# Exploring a nanobody's interface with VAC14

The starting design is a 119-residue nanobody that sits against a mostly helical piece of a VAC14 homolog.

Target sequence: MSDKDYSPLSSACVRALSDKLYDKRKAAALEIEKMVKDFAAVNNQEQISRLIRVLEEFAMSHNPHTRKGGLIGLAAVAIGLGTRVWHSLFC

Starting nanobody: QVKLQESGGGLVQPGGSLRLSCASSVPFSSFLILGWYRQAPGKQRELVAGILSPTFAAYADSVKGRFTISRDDAKNTVFLQMNSLTTEDTAVYYCNARSLGDGGLQDYWGQGTQVTVSS

In silico complex, binder last:
């Protein structure tokens, strides 16, 4: 279905972010948090910015599970950047 | 050199509203996340709201539903609309921008703007 390159996210991570089960979306979000911390450790702001753009696209999706995945992913990026932003937009 | 300048603070009655602005001397594309923090007397500085992208913002529980963060990239300005203010919102409000620097995450701070909610 999707041939789009969502790098730096793996296809497995993208699929998990769109899962109907919260636990799967949360697990993908934790991977994203780790990715952000790893990128920050090597001073790779460009990859973090690309990650944000991909997740923003997901958050604007017409598919409700993909939308939830984008939002929890963006929260994970914020947490990885040292901002404790809770999921106030998720319910 | 990055400079952040807040404006819009002041004295307001409970139930009132204020709109804070923060202008940046550099394009917002230079930063990963923008935010507003506040510090009340005798308390630690706390996150009020953060905005990661034009479509994603998050809020502290104490301000959710009353405050709205937004950004205008053309004006290089981030805003905080504060409605239904209470005396517990009295604090100095700081604009923050976060990016990567040589040693990891780097914060840039404005000098702060006083918000006082009093009868």

Numbering runs sequentially along each chain, without an antibody scheme. Every structure and every effect on binding here is computed, not measured.

All three binding loops take part. CDR1's Leu32 rests on the target's Gln45, Ile48 and Leu81. CDR2's Leu52 and Phe56 cover a hydrophobic patch around the target's Leu74. In CDR3, Leu100 lies near the target's Ala40 and Asn43, and Arg98 hydrogen-bonds to the target's backbone.

Each variant is built on, and compared with, the best design so far: the working design.

## I33T

Against the starting design, I33T loses on predicted affinity. CDR1's Ile33 only grazes the target's Ala78 and Thr83, yet the threonine variant has no reliable pose. A hydroxyl may be unwelcome in these largely nonpolar surroundings. Ile33 stays.

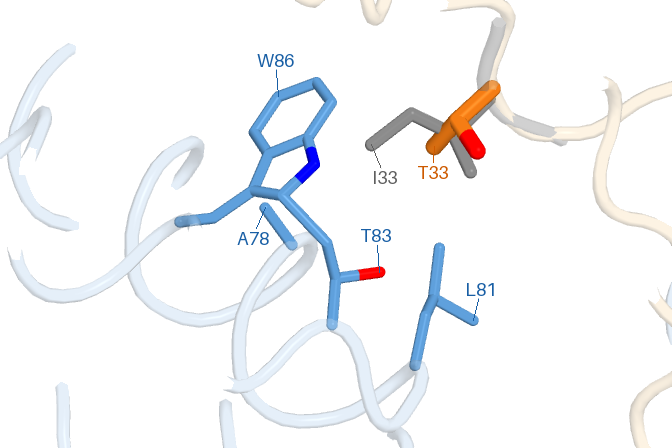
I33T near the target's Ala78, Leu81 and Thr83, with the old side chain gray, the new one orange and target residues blue. Each close-up shows one of several predicted models, with close polar atoms joined by dashes; a bond that most other predictions lack is treated as absent in the text.

## L32I

L32I is computed to be unfavorable. The binder's Leu32 lies against the target's Gln45, Ile48 and Leu81, while isoleucine leaves the placement uncertain. The two are equally large, so branching closer to the backbone probably fits less well. Leucine is retained.

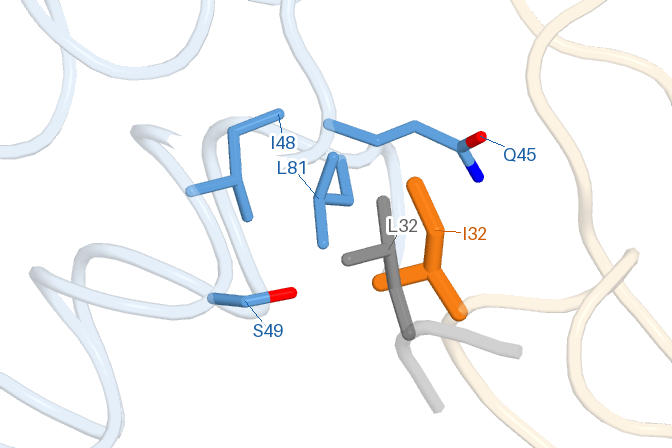
L32I beside the target's Gln45, Ile48 and Leu81.

## A58T

As I read the prediction, A58T is about neutral for binding. CDR2's Ala58 brushes the target's Trp86. Threonine makes fuller contact, and the binder's Leu47 reaches that ring too. The added contact brings no clear benefit, so alanine stays.

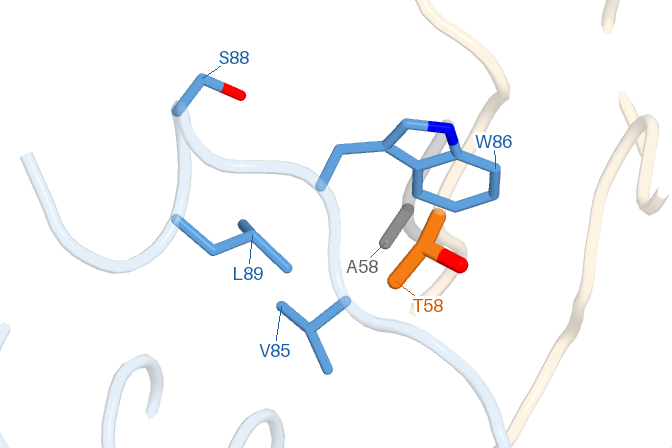
A58T beside the target's Val85, Trp86 and Leu89.

## L52M/S99H

With L52M/S99H introduced, predicted affinity falls. The binder's Leu52 nestles against the target's Ile52, Leu74 and Val77, whereas CDR3's Ser99 hardly meets the target's Gln45. The variant has no dependable pose. Flexible methionine may fill the patch less neatly, but histidine could also be responsible. Neither is kept.

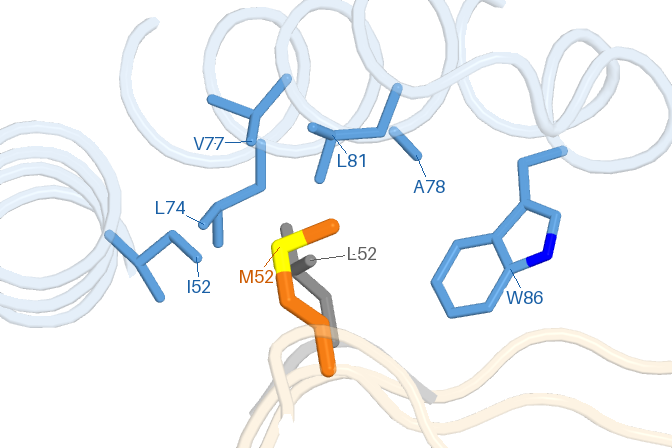
L52M among the target's Ile52, Leu74 and Val77.

## T55N/A57W

The T55N/A57W variant is expected to bind about as well as the working design. In CDR2, Asn55 keeps threonine's contact with the target's Met60 but loses the hydrogen bond and packing with its Glu56. Trp57 skims the target's Trp86, where alanine had no steady partner. The changes may be minor or may cancel, and neither carries forward.

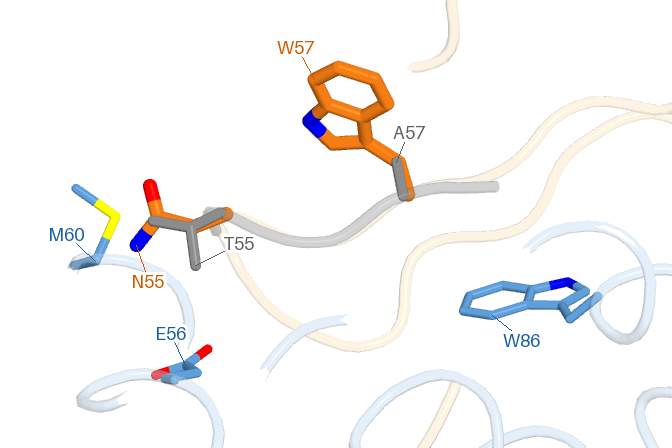
T55N/A57W with the target's Glu56, Met60 and Trp86.

## L32F/G101N

The modeled complex suggests that L32F/G101N tightens binding. The binder's Phe32 keeps leucine's partners and also reaches the target's Ile52. CDR3's Asn101 lightly touches the target's Asn43 and Gln45, where glycine grazed only the former.

Elsewhere, the binder's Ile33 settles against the target's Ala78, and its Leu47 against Trp86 and Leu89, while its Ser30 and Thr55 lose hydrogen bonds. Broader hydrophobic packing plausibly outweighs those losses, though neither replacement can take sole credit. This becomes the working design.

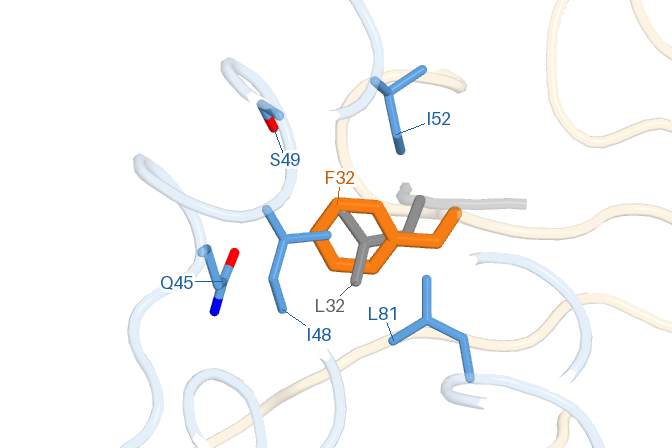
L32F with the target's Gln45, Ile48, Ile52 and Leu81.

## L52M/S53K/Y59M

Against the working design, L52M/S53K/Y59M loses heavily on predicted affinity, with no convincing pose. These CDR2 replacements alter Leu52's hydrophobic contact, remove Ser53's hydrogen bond to the target's Glu56, and change Tyr59, which just reaches the target's Leu89. Lysine complements glutamate in charge but may be too long here. The cause cannot be isolated, and all three are dropped.

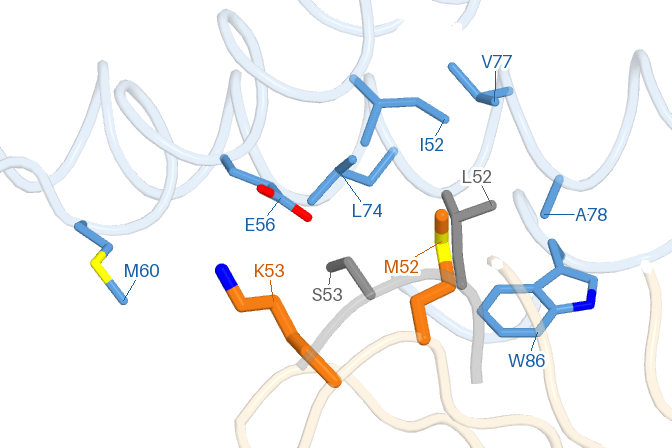
L52M/S53K near the target's Ile52, Glu56, Leu74 and Val77.

## L100F

L100F is computed to be strongly unfavorable. The binder's Leu100 rests on the target's Ala40, Asn43 and Gln45, with a backbone hydrogen bond to the last. The variant cannot be placed reliably. The binder's Phe32 already leans on that glutamine, so a second ring may crowd the area. Leu100 stays.

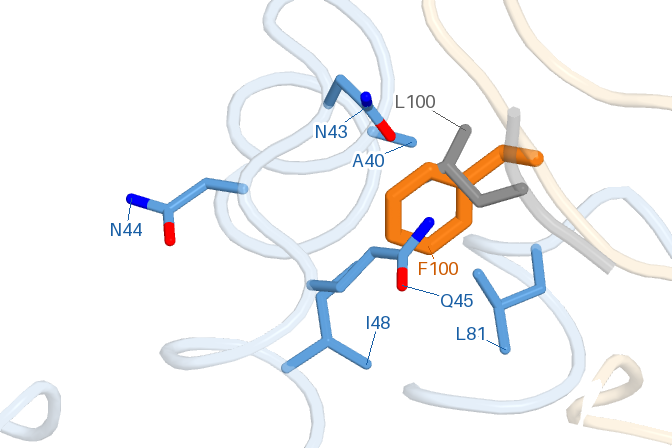
L100F beside the target's Ala40, Asn43, Gln45 and Ile48.

## F32A

I read F32A as a large predicted loss for binding. The binder's Phe32 spans the target's Gln45, Ile48, Ile52 and Leu81, and with alanine no clear pose emerges. Removing the ring probably leaves a gap that nothing in this design fills. Phe32 stays.

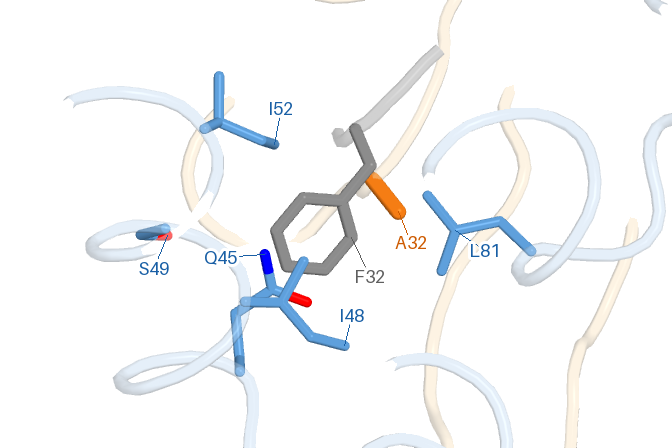
F32A with the target's Gln45, Ile48, Ile52 and Leu81.

## L100D

With L100D introduced, predicted affinity drops sharply and the pose becomes uncertain. Aspartate puts a charge where the binder's leucine covered the target's Ala40, Asn43 and Gln45. Shielding that charge from water with no positive partner is likely costly, and the variant is set aside.

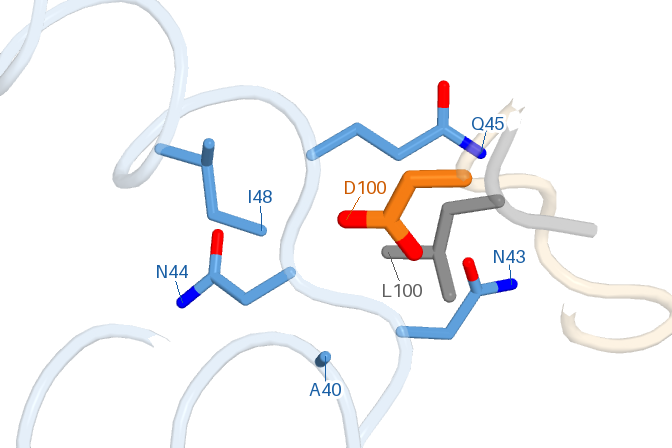
L100D laid onto the earlier design's pose, near the target's Ala40, Asn43 and Gln45.

## L52V/R98L/D102Y

The L52V/R98L/D102Y variant is expected to bind far more loosely, and it has no trustworthy pose. Valine shortens the binder's reach toward the target's Leu74 and Val77. In CDR3, Leu98 cannot reproduce arginine's hydrogen bond to the backbone of the target's Leu81, and Tyr102 replaces an aspartate bonded to the target's Asn43. Any of these could matter, and none is kept.

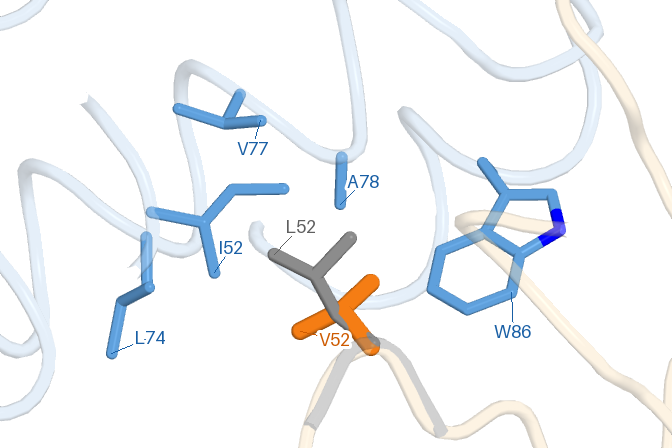
L52V laid onto the earlier design's pose, among the target's Ile52, Leu74 and Val77.

## S53T

The modeled complex suggests that S53T strengthens binding. Like serine, the binder's Thr53 touches and hydrogen-bonds to the target's Glu56, while its Phe32 slips away from the target's Ile52. These contacts don't explain the gain, though threonine's branching might steady the loop. S53T joins the working design.

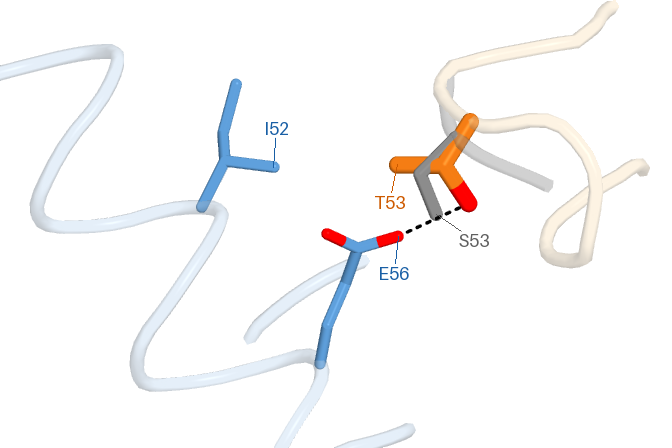
S53T beside the target's Ile52 and Glu56.

## F32A/T53S/L100F

Against the working design, F32A/T53S/L100F loses badly on predicted affinity. It removes the binder's ring from the target's Gln45, Ile48 and Leu81, adds one near the target's Ala40, and undoes the threonine gain at the target's Glu56. No reliable pose remains to separate these effects, and the variant is dropped.

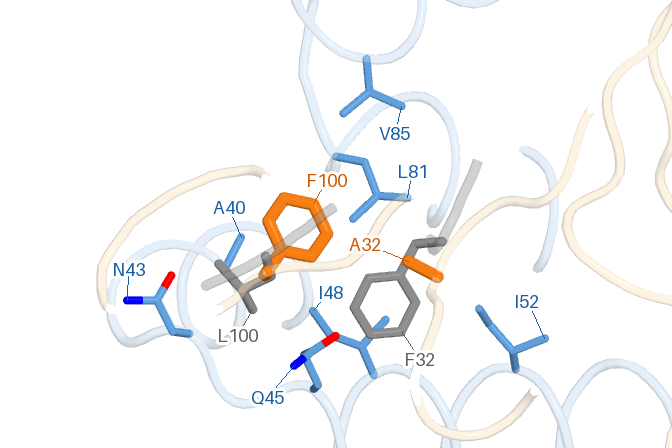
F32A/L100F near the target's Ala40, Gln45, Ile48 and Leu81.

## L52N

L52N is computed to be highly unfavorable, leaving the pose unresolved. The binder's Leu52 sits on the target's Leu74 and Val77, whose side chains offer an amide no hydrogen bonds. Asparagine is close to leucine in size, so polarity is the likely problem. Leu52 stays.

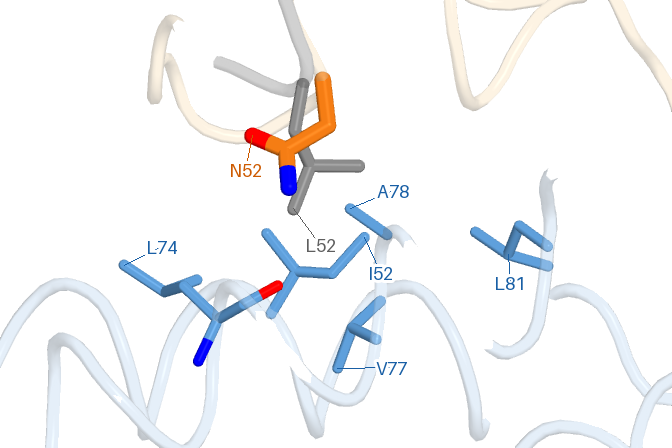
L52N laid onto the earlier design's pose, by the target's Ile52, Leu74 and Val77.

## F32A/L100F/N101D

To me, F32A/L100F/N101D reads as a major predicted loss, again without a credible pose. The ring moves from CDR1 to CDR3 as before, and a negative charge replaces the binder's Asn101, which brushed the target's Asn43 and Gln45. Either the exchange or the charge could be at fault. The working design is unchanged.

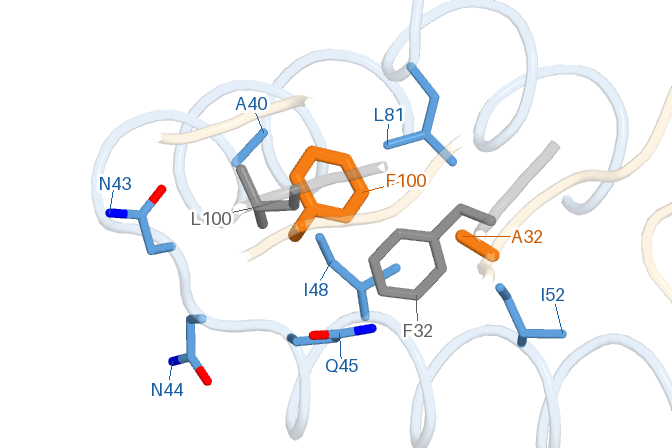
F32A/L100F near the target's Asn43, Gln45, Ile48 and Leu81.

## F32A with Thr53 in place

With F32A introduced into the current working design, predicted affinity falls steeply. This time there is a pose to inspect: the binder's Ala32 keeps the target's Leu81 but loses Gln45 and Ile48.

The binder's Tyr37 and Leu100 also lose hydrogen bonds to the target's Trp86 and Gln45, respectively, and its Ala58 leaves the target's Phe90. An unfilled gap seems to unsettle the wider interface, so Phe32 is retained.

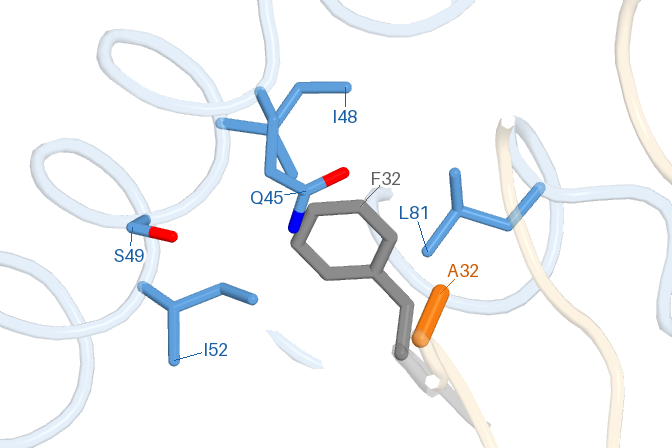
F32A beside the target's Gln45, Ile48 and Leu81.

## F32A/L100F/D102N

The F32A/L100F/D102N variant is expected to bind far more tightly and becomes the working design. The binder's Ala32 again touches only the target's Leu81. Its Phe100, however, covers the target's Ala40, Asn43 and Gln45 and extends to Ile48, which Phe32 used to hold. The binder's Ile33 gains the target's Leu81, while its Asn102 gives up aspartate's hydrogen bond to the target's Asn43 and has no steady partner.

Alanine plausibly makes room for a ring arriving from CDR3, which would explain why each replacement fares poorly alone. Yet the same pair loses alongside T53S or N101D. Keeping the binder's Thr53 and Asn101, or removing the charge at 102, may therefore matter too. The gain belongs to the combination.

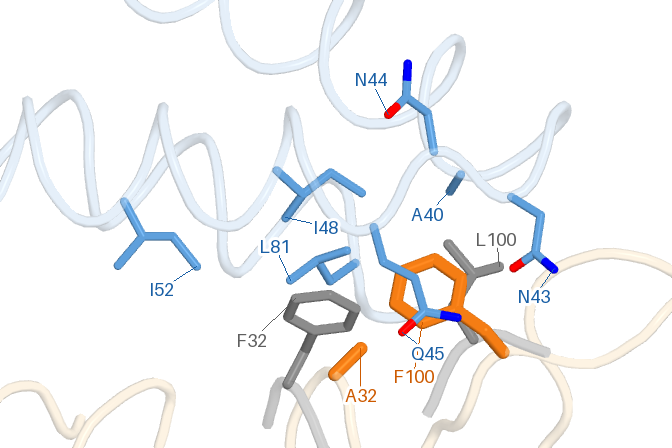
F32A/L100F around the target's Ala40, Asn43, Gln45, Ile48 and Leu81.

## F100Y/L105F

The modeling suggests that F100Y/L105F greatly loosens binding, with no dependable pose. Tyrosine adds a hydroxyl to the binder's ring by the target's Ile48, and phenylalanine enlarges CDR3's Leu105, which lies against the target's Ala40 and Leu81. Both positions meet the same target alanine, so crowding is plausible, as is a poorly accommodated hydroxyl. Neither is kept.

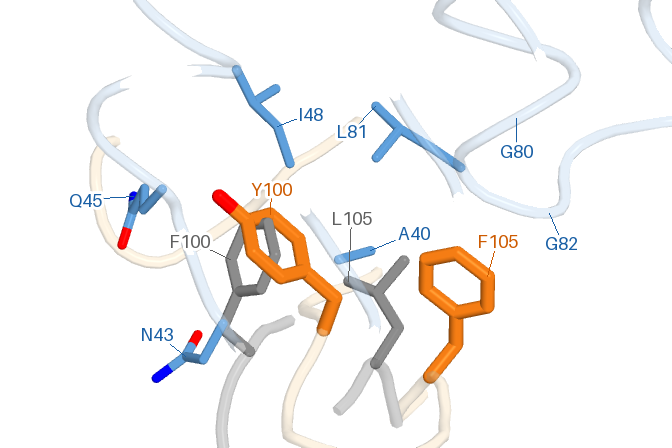
F100Y/L105F near the target's Ala40, Ile48 and Leu81.

## The final design

The best design overall carries L32A/S53T/L100F/G101N/D102N. It is predicted to bind far better than the start, with a confidently modeled interface.

Final nanobody: QVKLQESGGGLVQPGGSLRLSCASSVPFSSFAILGWYRQAPGKQRELVAGILTPTFAAYADSVKGRFTISRDDAKNTVFLQMNSLTTEDTAVYYCNARSFNNGGLQDYWGQGTQVTVSS

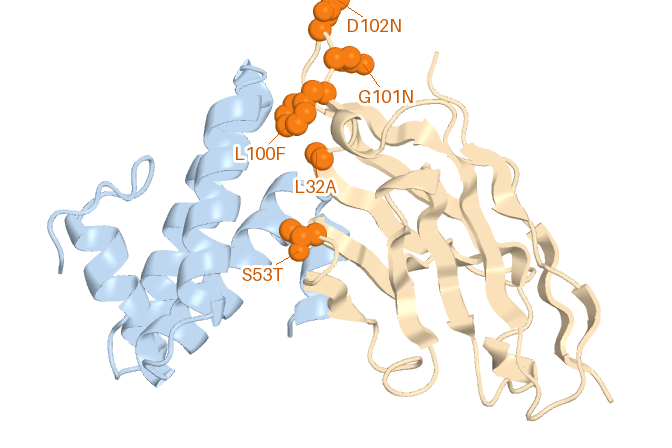
The final complex, with the target pale blue, the binder pale orange and the side chains that differ from the start as orange spheres.

## What this target wants

The predictions favor a single aromatic ring over the target's Gln45 and Ile48. The best arrangement supplies it from the binder's Phe100, together with Ala32, Asn101 and Asn102. Rings at both 32 and 100 are disfavored, as is Ala32 beside Leu100.

They also favor hydrophobic Ile33 and Leu52 on the binder, and Thr53 for a hydrogen bond to the target's Glu56. The binder's Leu47, Phe56, Ala58 and Leu105 complete the nonpolar surface, with Tyr37 bonding to the target's Trp86 and Arg98 to its backbone, although the individual need for these residues is not established.

The models argue against polar side chains at the binder's 33 and 52, aspartate at 100, and enlarging Phe100 and Leu105 together. Above all, they favor choosing positions 32 and 100 jointly, and checking that pair in the context of its neighbors.